The site addressed here on the CRISPR-associated protein Cas2 poses a problem of mixed chemistry. An exposed strand bearing a tryptophan lies between a largely acidic helix and an arginine-rich one, so a binder meets backbone hydrogen-bonding groups, an aromatic ring and charges of both signs on one surface. The binder is a nanobody (VHH). All structures and effects on binding are computed estimates, and none has been tested experimentally.

Target sequence: MPLNAYIVTCTVEPETRRFERIERELDRCVSWTALSSTTWLVATEQSAEQLMRQLRLHAENTEAVYVMGMADPMEGYGPQRINRWLNRHVPHGNVVPLRAVRGRDASLSTH

Starting nanobody: QVQLVESGGGSVQAGGSLRLSCAASGNTRRLRIFGWFRQAPGKEREGVAALSTRSGSTYYADSVKGRFTVSLDNAKNTVYLQMNSLKPEDTALYYCAAVNANMPLELAEADDFDYWGQGTQVTVSA

Folding the sequences together gives this model.
């Protein structure tokens, strides 16, 4: 089965039991890497609807949870861990490589 | 911020044993994967072992399987690498690494990790 790649984000407080239950649902996915304390890049066989249904069970009515697909065009700037994850899980036809933060000689096109 | 400090390196004759420690401090609660890597002079850094903090699952490179054991002491936030039946080819600088990510451990590579220790030297003489 092909994997789907999503950005998952929420407003649930990280120190709550609800947040721990969200983390446990994400641990059932094939892979994830943290972009921030409440945002993850996630690879799973589930559809966005299926994953959202599982995550939503743990959020209060005043809290937000989003599961968003990734598609071209995508632009990014970040650490090698994130760029490597995206290159591994997001199919790119003819896409511009993501840029790494590392190294003194990393350059941008002149503007 | 997370800090990793390795200790326990040293010199030993072939067939001997050593135990490496990796003490984690700072904001460590969210870390999900610890890895041990090594780099011999003139060679590329290679993965040795990995451990998932949530499942307790472990992974070992073929070259060390059956000889090395990775474990975690949650109370001390310390990861261990028990190295038995050491060989001269195990001579290397050993690094502890960690990350807030989850993945099949056999797929974890150095570029997947955010936090690194400074390394501890292991030397195995014939």
């Amino acid at each position: 089965m092909p994997l789907n790649a999503y950005i998952v984000t929420c407003t649930v407080e990280p120190e709550t039991r609800r947040f721990e239950r969200i983390e446990r649902e994400l641990d059932r996915c094939v892979s994830w890497t943290a972009l921030s304390s409440t945002t993850w890049l996630v690879a799973t066989e589930q559809s966005a609807e299926q994953l959202m249904r599982q995550l939503r069970l743990h959020a209060e009515n005043t809290e937000a949870v989003y599961v968003m697909g990734m598609a071209d065009p995508m632009e990014g700037y970040g650490p090698q861990r994130i760029n490597r994850w995206l290159n591994r899980h997001v199919p790119h036809g003819n896409v511009v490589p993501l840029r790494a933060v590392r190294g003194r000689d990393a350059s941008l096109s002149t503007h | 911020q997370v800090q990793l400090v390795e200790s326990g390196g040293g010199s030993v004759q072939a067939g001997g044993s050593l135990r490496l420690s990796c003490a984690a401090s700072g904001n460590t609660r969210r870390l999900r994967i610890f890895g041990w890597f090594r780099q011999a002079p003139g060679k590329e850094r290679e993965g040795v072992a990995a451990l998932s903090t949530r499942s307790g699952s472990t992974y070992y490179a073929d070259s060390v399987k059956g000889r090395f054991t990775v474990s975690l002491d949650n109370a001390k936030n310390t990861v261990y690498l028990q190295m038995n039946s050491l060989k001269p080819e195990d001579t290397a600088l050993y690094y502890c690494a960690a990350v807030n990510a989850n993945m099949p451990l056999e797929l974890a590579e150095a570029d997947d990790f955010d936090y690194w220790g400074q390394g501890t030297q292991v030397t195995v003489s014939a």

Numbering is sequential along each chain and follows no antibody scheme. Mutated residues always belong to the binder, and their partners are marked as target residues. Each step is made from, and compared with, the working design, meaning the best so far.

## Step 1: Asn102Asp, Glu109Arg, Asp111Glu

In CDR3, Asn102 hydrogen-bonds through its backbone to target Ser31 and Trp32, Glu109 forms a salt bridge with target Arg84, and Asp111 rests against target Gln80. On this prediction, the three mutations would weaken binding, and they are dropped. Asp102 keeps the backbone bonds but lies near the like-charged target Asp27, while Arg109 loses the salt bridge. Either electrostatic change could be responsible.

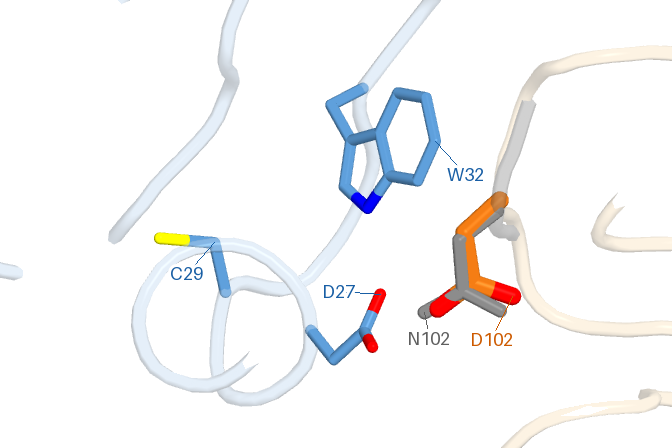
Asn102Asp with target Asp27, Cys29 and Trp32, showing the old side chain in gray, the new in orange and target residues in blue. Here and below, any dashes link polar atoms that lie close in one sampled model; the text counts only contacts that most of the models share.

## Step 2: Asp111Glu

Asp111, beside target Gln80, is now lengthened on its own. Predicted engagement of the target stays about the same, and the mutation is not kept. Glu111 makes the same contact, which suggests that the loss in step 1 comes from the other mutations.

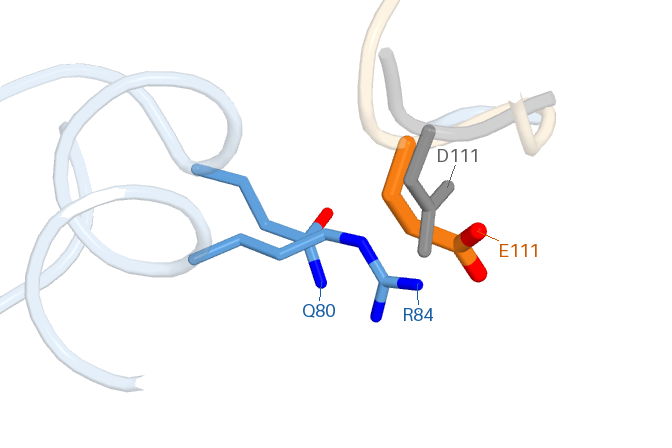
Asp111Glu with target Gln80 and Arg84.

## Step 3: Leu107Phe

Leu107 in CDR3 only grazes target Arg84 and Arg88. With phenylalanine here, the nanobody is expected to bind about as before, so leucine stays. The ring finds no lasting partner, consistent with a peripheral position.

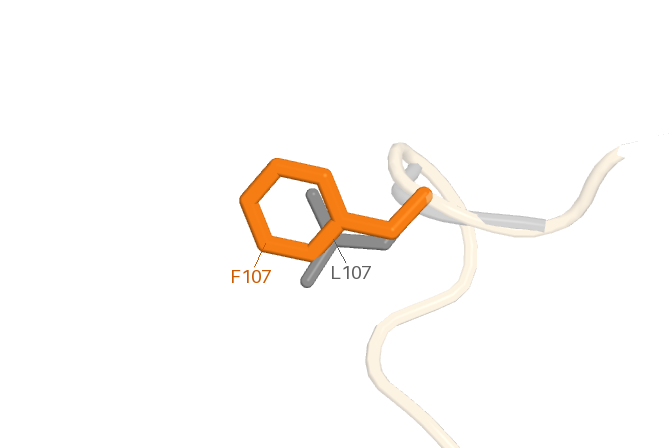
Leu107Phe, with no target residue near enough to draw.

## Step 4: Arg32Leu, Asp111Tyr, Asp114Trp

Arg32 in CDR1 pairs with target Glu23 and lies against target Trp32. Asp111 meets target Gln80, and Asp114 in CDR3 pairs with target Arg81. The prediction is that these mutations would make binding far weaker, and they are discarded. The variant cannot be placed reliably on Cas2, plausibly because salt bridges to both helices disappear at once.

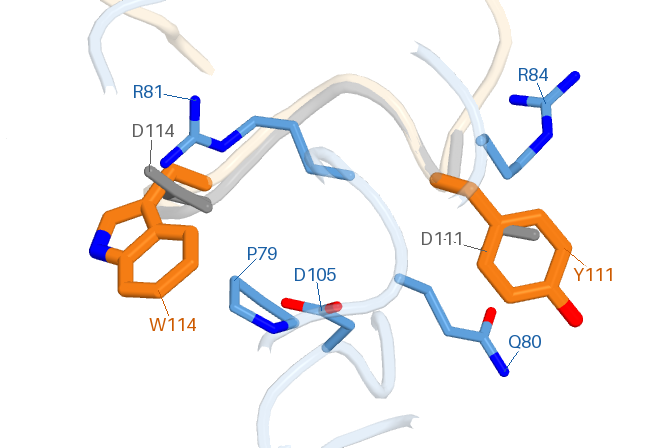
Asp111Tyr and Asp114Trp with target Pro79, Gln80, Arg81, Arg84 and Asp105.

## Step 5: Ala101Tyr

Ala101 in CDR3 sits against Thr33 of the target strand. Modelled engagement by the tyrosine variant wanes, and alanine is retained. Tyr101 additionally reaches target Trp32, Ala34 and Arg81, but binder Arg29 loses its salt bridge to target Glu15, and binder Arg30 loses its contact with target Phe19 and its hydrogen bond to target Ser37. The ring may fit only at the expense of CDR1.

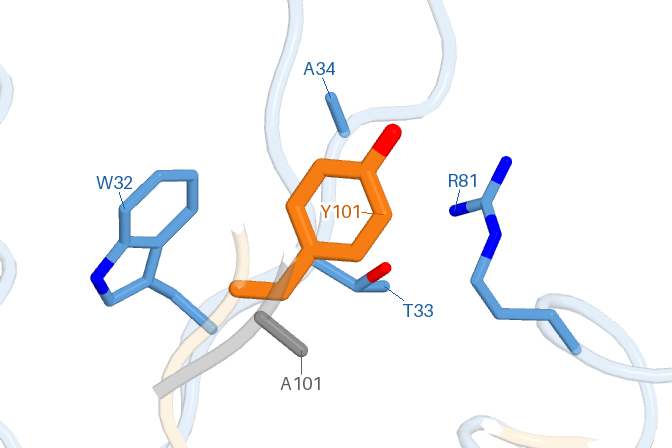
Ala101Tyr with target Trp32, Thr33, Ala34 and Arg81.

## Step 6: Arg30Asp

Arg30 in CDR1 touches target Phe19, pairs with target Glu23 and hydrogen-bonds to the backbone of target Ser37. With this charge reversed, the nanobody is predicted to bind more readily, and the variant becomes the working design. Asp30 gives up those interactions and sits near the like-charged target Glu23, while binder Asn102 loses its bond to target Ser31. The contacts do not explain the gain.

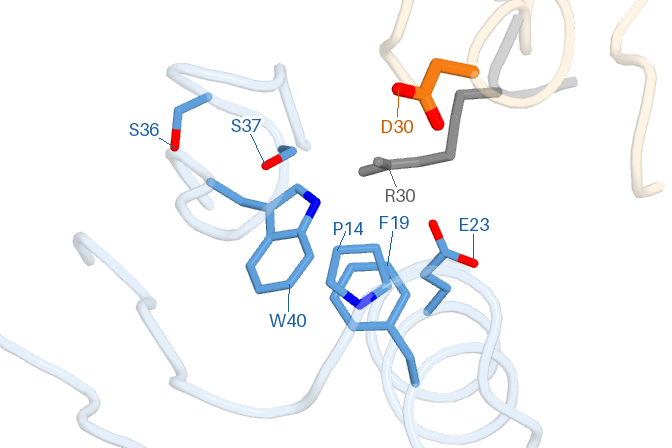
Arg30Asp with target Pro14, Phe19, Glu23, Ser36, Ser37 and Trp40.

## Step 7: Arg32Glu, Ala101Trp, Leu107Tyr

Arg32 contacts target Glu23 and Trp32, Ala101 meets target Thr33, and Leu107 brushes target Arg88. By this calculation, the set would weaken binding greatly, and it is dropped. No dependable binding arrangement emerges. An acid facing the acidic helix and a bulky ring against the strand are both plausible causes.

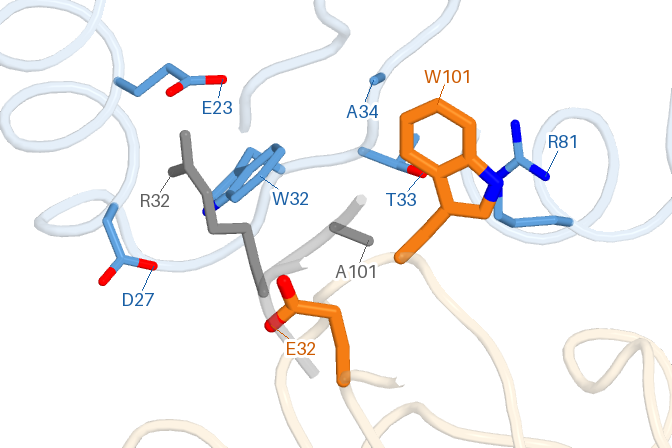
Ala101Trp and Arg32Glu with target Glu23, Asp27, Trp32, Thr33, Ala34 and Arg81.

## Step 8: Asp30Arg, Arg54Gly, Asn100Phe

Asp30 lies near target Glu23. Arg54 in CDR2 pairs with target Glu23 and Asp27 but is also close to target Arg24. Asn100 in CDR3 rests on target Trp32 and Ala34 and shares a backbone hydrogen bond with the latter. Computed engagement by this variant intensifies, and all three mutations enter the working design.

The nanobody shifts on the target. Arg30 recovers its original contacts, Gly54 scarcely reaches target Asp27, and Phe100 keeps only the backbone bond. Binder Arg32 now pairs with target Asp27 instead of Glu23, and binder Asn102 regains its bond to target Ser31. Relief of repulsion from target Arg24 may contribute, but no single mutation can be credited.

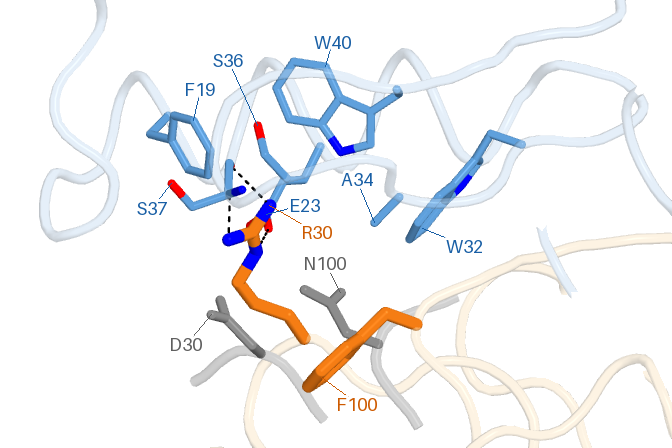
Asn100Phe and Asp30Arg with target Phe19, Glu23, Trp32, Ala34, Ser36, Ser37 and Trp40.

## Step 9: Ala101Ser, Glu106Gly, Ala108Val

Ala101 touches target Thr33, whereas Glu106 and Ala108 in CDR3 have no persistent partners. Carrying these mutations, the nanobody is expected to bind much as before, and none is adopted. Ser101 adds a hydrogen bond to target Thr33, while the other two positions remain out of contact. The new bond may merely repay the cost of removing water from the hydroxyl.

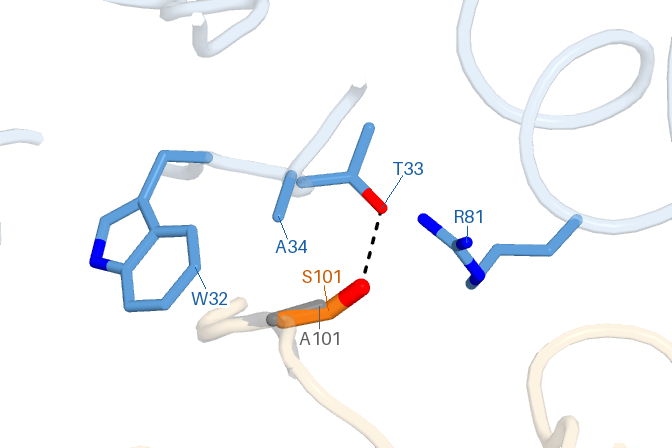
Ala101Ser with target Trp32, Thr33, Ala34 and Arg81.

## Step 10: Arg32Phe

Arg32 lies against target Trp32 and forms a salt bridge with target Asp27. On this prediction, phenylalanine would make binding weaker, so arginine stays. Phe32 holds no stable contact, and CDR1 rearranges: binder Leu31 meets target Glu23 and Arg24, while binder Arg29 and Arg30 lose polar interactions. An aromatic ring apparently cannot replace a side chain that supplies both charge and packing.

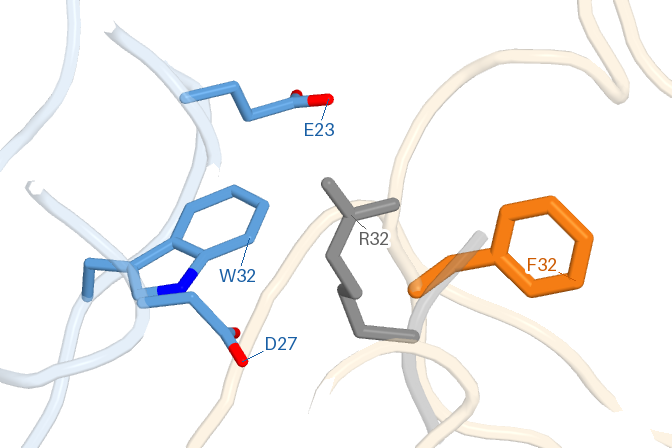
Arg32Phe with target Glu23, Asp27 and Trp32.

## Step 11: Leu107Met

Leu107 makes only glancing contact with target Arg88. Predicted engagement by the methionine variant is essentially unchanged, and the working design stands. Met107 settles against that arginine, but the contact is probably too peripheral to matter.

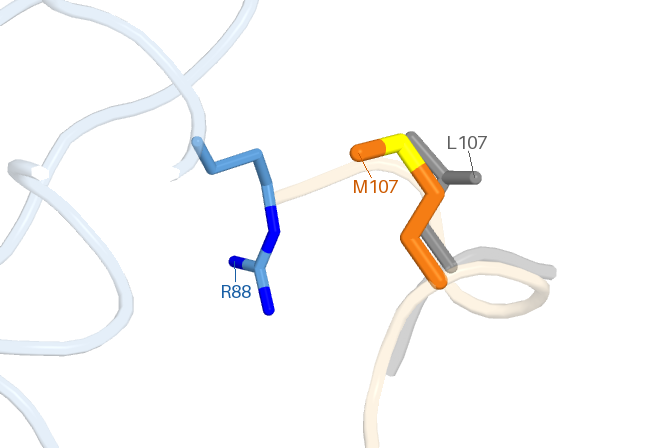
Leu107Met with target Arg88.

## Step 12: Ala108Val

Ala108, which has no regular partner on Cas2, is now mutated alone. The modelled nanobody binds about as readily as before, and alanine is kept. Val108 also stays clear of the target, in agreement with step 9.

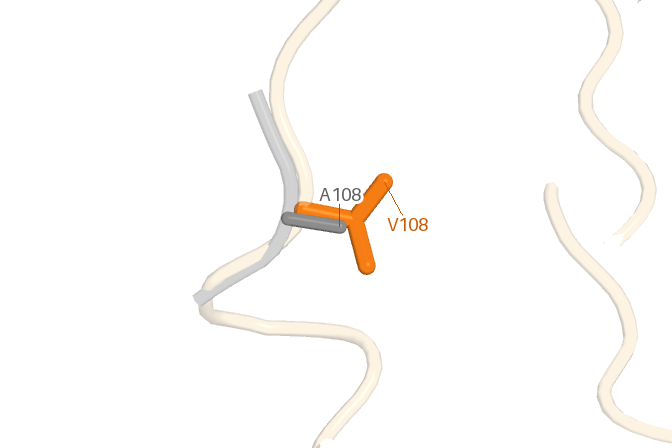
Ala108Val, with no target residue within drawing range.

## Step 13: Arg32Tyr, Ala101Ile, Asp112Gln

Arg32 contacts target Asp27 and Trp32, Ala101 meets target Thr33, and Asp112 in CDR3 pairs with target Arg84 and Arg88. As computed, these mutations would make binding much weaker, and they are set aside. The position of the nanobody becomes uncertain. Lost salt bridges on both flanks and a branched side chain against the strand could each contribute.

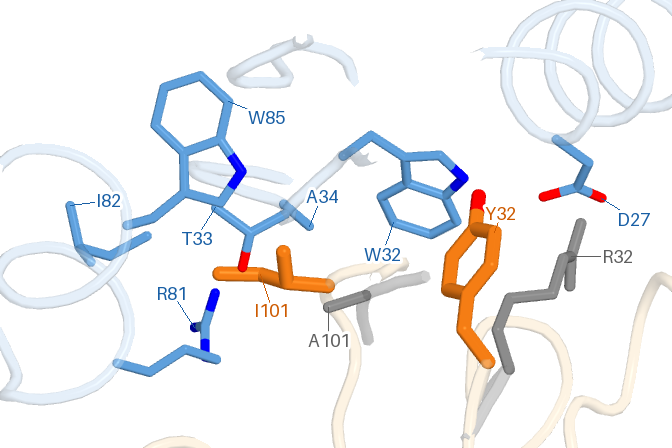
Arg32Tyr and Ala101Ile laid onto the working design's pose, with target Asp27, Trp32, Thr33, Ala34, Arg81, Ile82 and Trp85.

## Step 14: Thr28Val

Thr28 in CDR1 makes no sustained contact with Cas2. Modelled engagement by the valine variant persists at about the same level, and threonine remains. Val28 is similar in size and equally unengaged, which probably accounts for the tolerance.

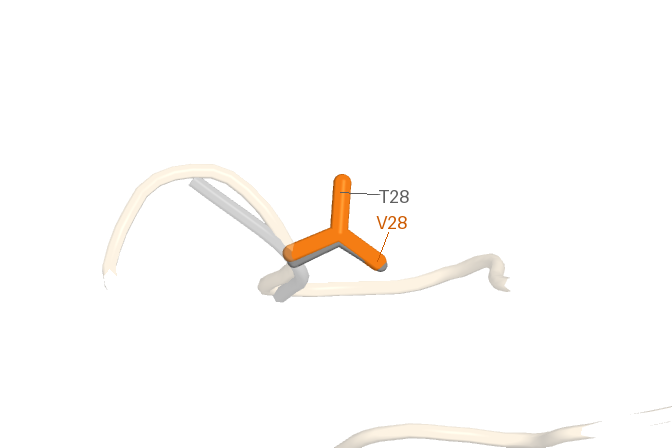
Thr28Val, with no target residue close enough to show.

## Step 15: Arg30Gln, Asn102Tyr, Glu109Gly

Arg30 contacts target Phe19, Glu23 and Ser37, Asn102 bonds to target Ser31 and Trp32, and Glu109 pairs with target Arg84. With all three replaced, the nanobody is predicted to bind far less readily, and the variant is dropped. Gln30 hydrogen-bonds to target Glu23, Ser37 and Trp40. Tyr102 keeps the strand bonds and adds one to the backbone of target Asp27, while Gly109 loses contact. The added hydrogen bonds may not compensate for two lost salt bridges, although the tyrosine could carry its own cost.

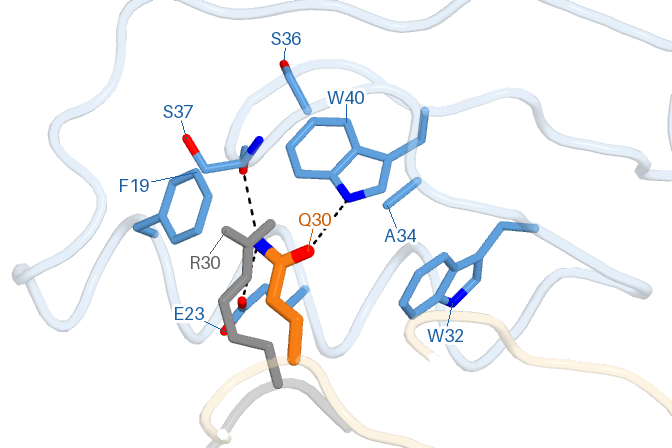
Arg30Gln with target Phe19, Glu23, Trp32, Ala34, Ser36, Ser37 and Trp40.

## Step 16: Leu107Ile

Leu107, just within reach of target Arg88, is exchanged for its isomer. On this prediction, binding would be little different, and leucine is retained. Ile107 rests on that arginine, the pose shifts, and binder Asp111 leaves target Gln80. Position 107 seems indifferent among the hydrophobic residues tried singly.

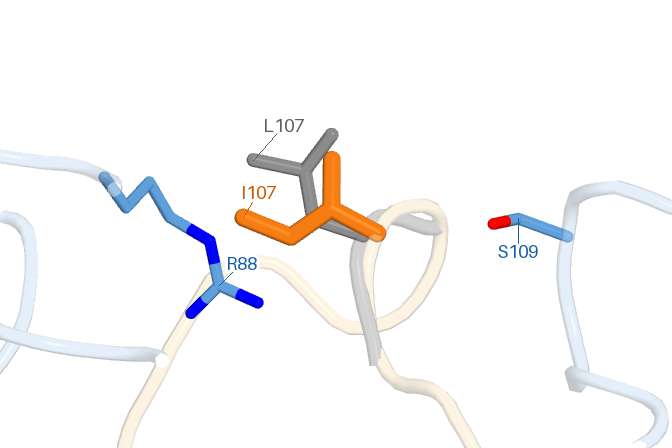
Leu107Ile with target Arg88 and Ser109.

## Step 17: Arg30Gly, Gly54Ile, Ala101Pro

Arg30 engages target Phe19, Glu23 and Ser37, Gly54 skims target Asp27, and Ala101 meets target Thr33. Predicted engagement by this variant falls sharply, and it is discarded. No reliable complex is obtained. Proline may distort the segment that pairs with the target strand, but its effect cannot be separated from the other two.

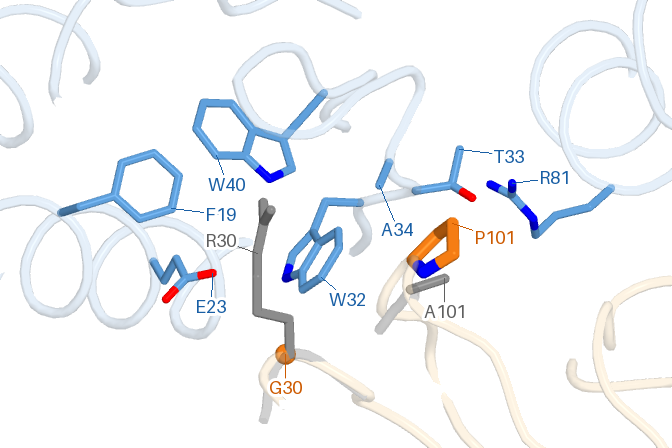
Arg30Gly and Ala101Pro laid onto the working design's pose, with target Phe19, Glu23, Trp32, Thr33, Ala34, Trp40 and Arg81.

## Step 18: Ala101Ser, Met103Leu, Glu106Arg

Ala101 touches target Thr33, Met103 in CDR3 lightly brushes target Val30, Ser31 and Arg88, and Glu106 has no fixed partner. So mutated, the nanobody is expected to bind less readily, and the working design is unchanged. Ser101 again bonds to target Thr33, Leu103 keeps the faint contacts, and Arg106 makes none, so the contacts offer no explanation. Because serine is tolerated in step 9, the altered shape at 103 or the charge reversal at 106 is the likelier cause.

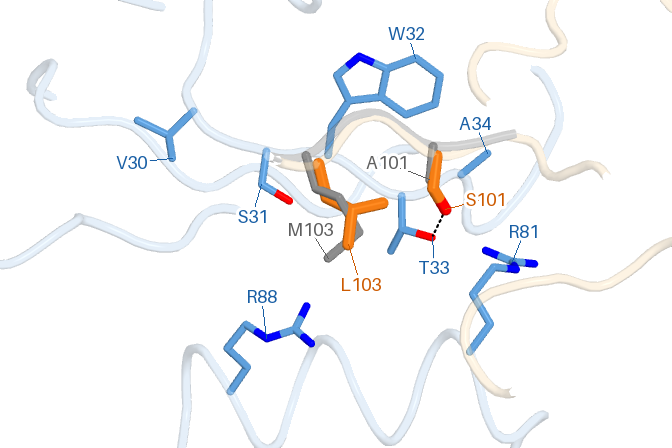
Ala101Ser and Met103Leu with target Val30, Ser31, Trp32, Thr33, Ala34, Arg81 and Arg88.

## Step 19: Ala101Phe

The methyl group of Ala101, against target Thr33, gains a phenyl ring. According to the model, this alone would make binding far weaker, and alanine stays. The variant has no trustworthy placement on Cas2. Together with step 5, this suggests little room for a ring beside the paired backbones.

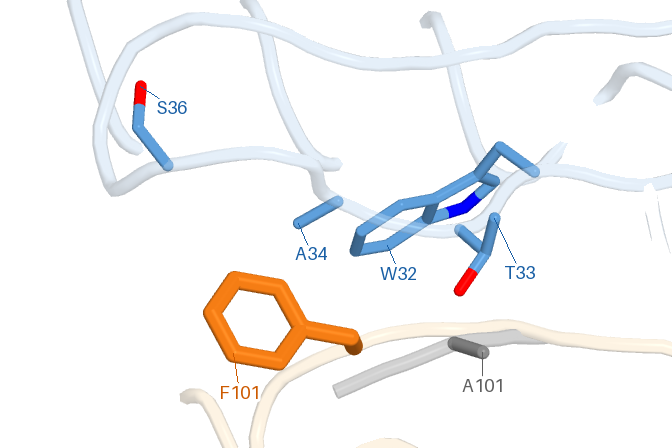
Ala101Phe with target Trp32, Thr33, Ala34 and Ser36.

## The resulting design

The best design overall is that of step 8. Because position 30 returns to arginine, it differs from the start only by Arg54Gly and Asn100Phe. It is predicted to bind better than the starting nanobody, with moderate confidence in the modelled interface.

Final nanobody: QVQLVESGGGSVQAGGSLRLSCAASGNTRRLRIFGWFRQAPGKEREGVAALSTGSGSTYYADSVKGRFTVSLDNAKNTVYLQMNSLKPEDTALYYCAAVFANMPLELAEADDFDYWGQGTQVTVSA

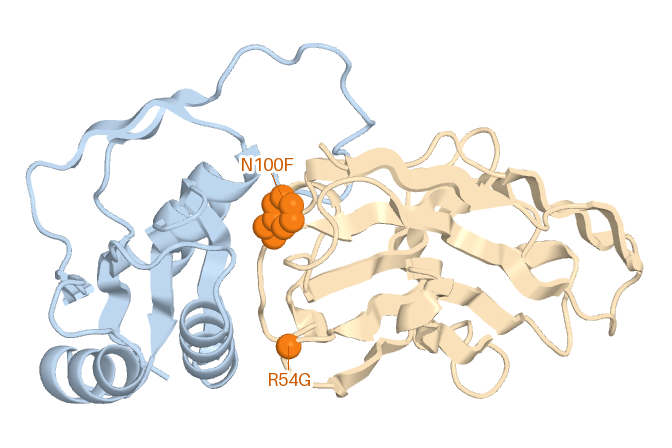
The final complex, with Cas2 in pale blue, the nanobody in pale orange and side chains that differ from the start as orange spheres.

The predictions favor a binder whose CDR3 backbone pairs with the target strand, through position 100 to target Ala34 and Asn102 to target Ser31 and Trp32. Between them, position 101 is best kept small: alanine fits, serine appears tolerated, and tyrosine and phenylalanine are each unfavorable. Phe100 and Gly54 are supported only as a pair.

On the flanks, the predictions generally favor complementary charge. Binder Arg32, against target Asp27 and Trp32, has the most direct support. Binder Arg29 and Arg30 pair with target Glu23, although the gain with Asp30 indicates that arginine is not required at position 30. Binder Glu109, Asp112 and Asp114 engage the target's Arg81, Arg84 and Arg88 and are best left acidic, an inference drawn only from combined mutations. Binder positions 28, 107 and 108 accept the single substitutions tried without benefit. The changes to avoid are bulk at 101, removal of Arg32 and loss of the acids facing the arginine-rich helix, even when a variant gains contacts elsewhere.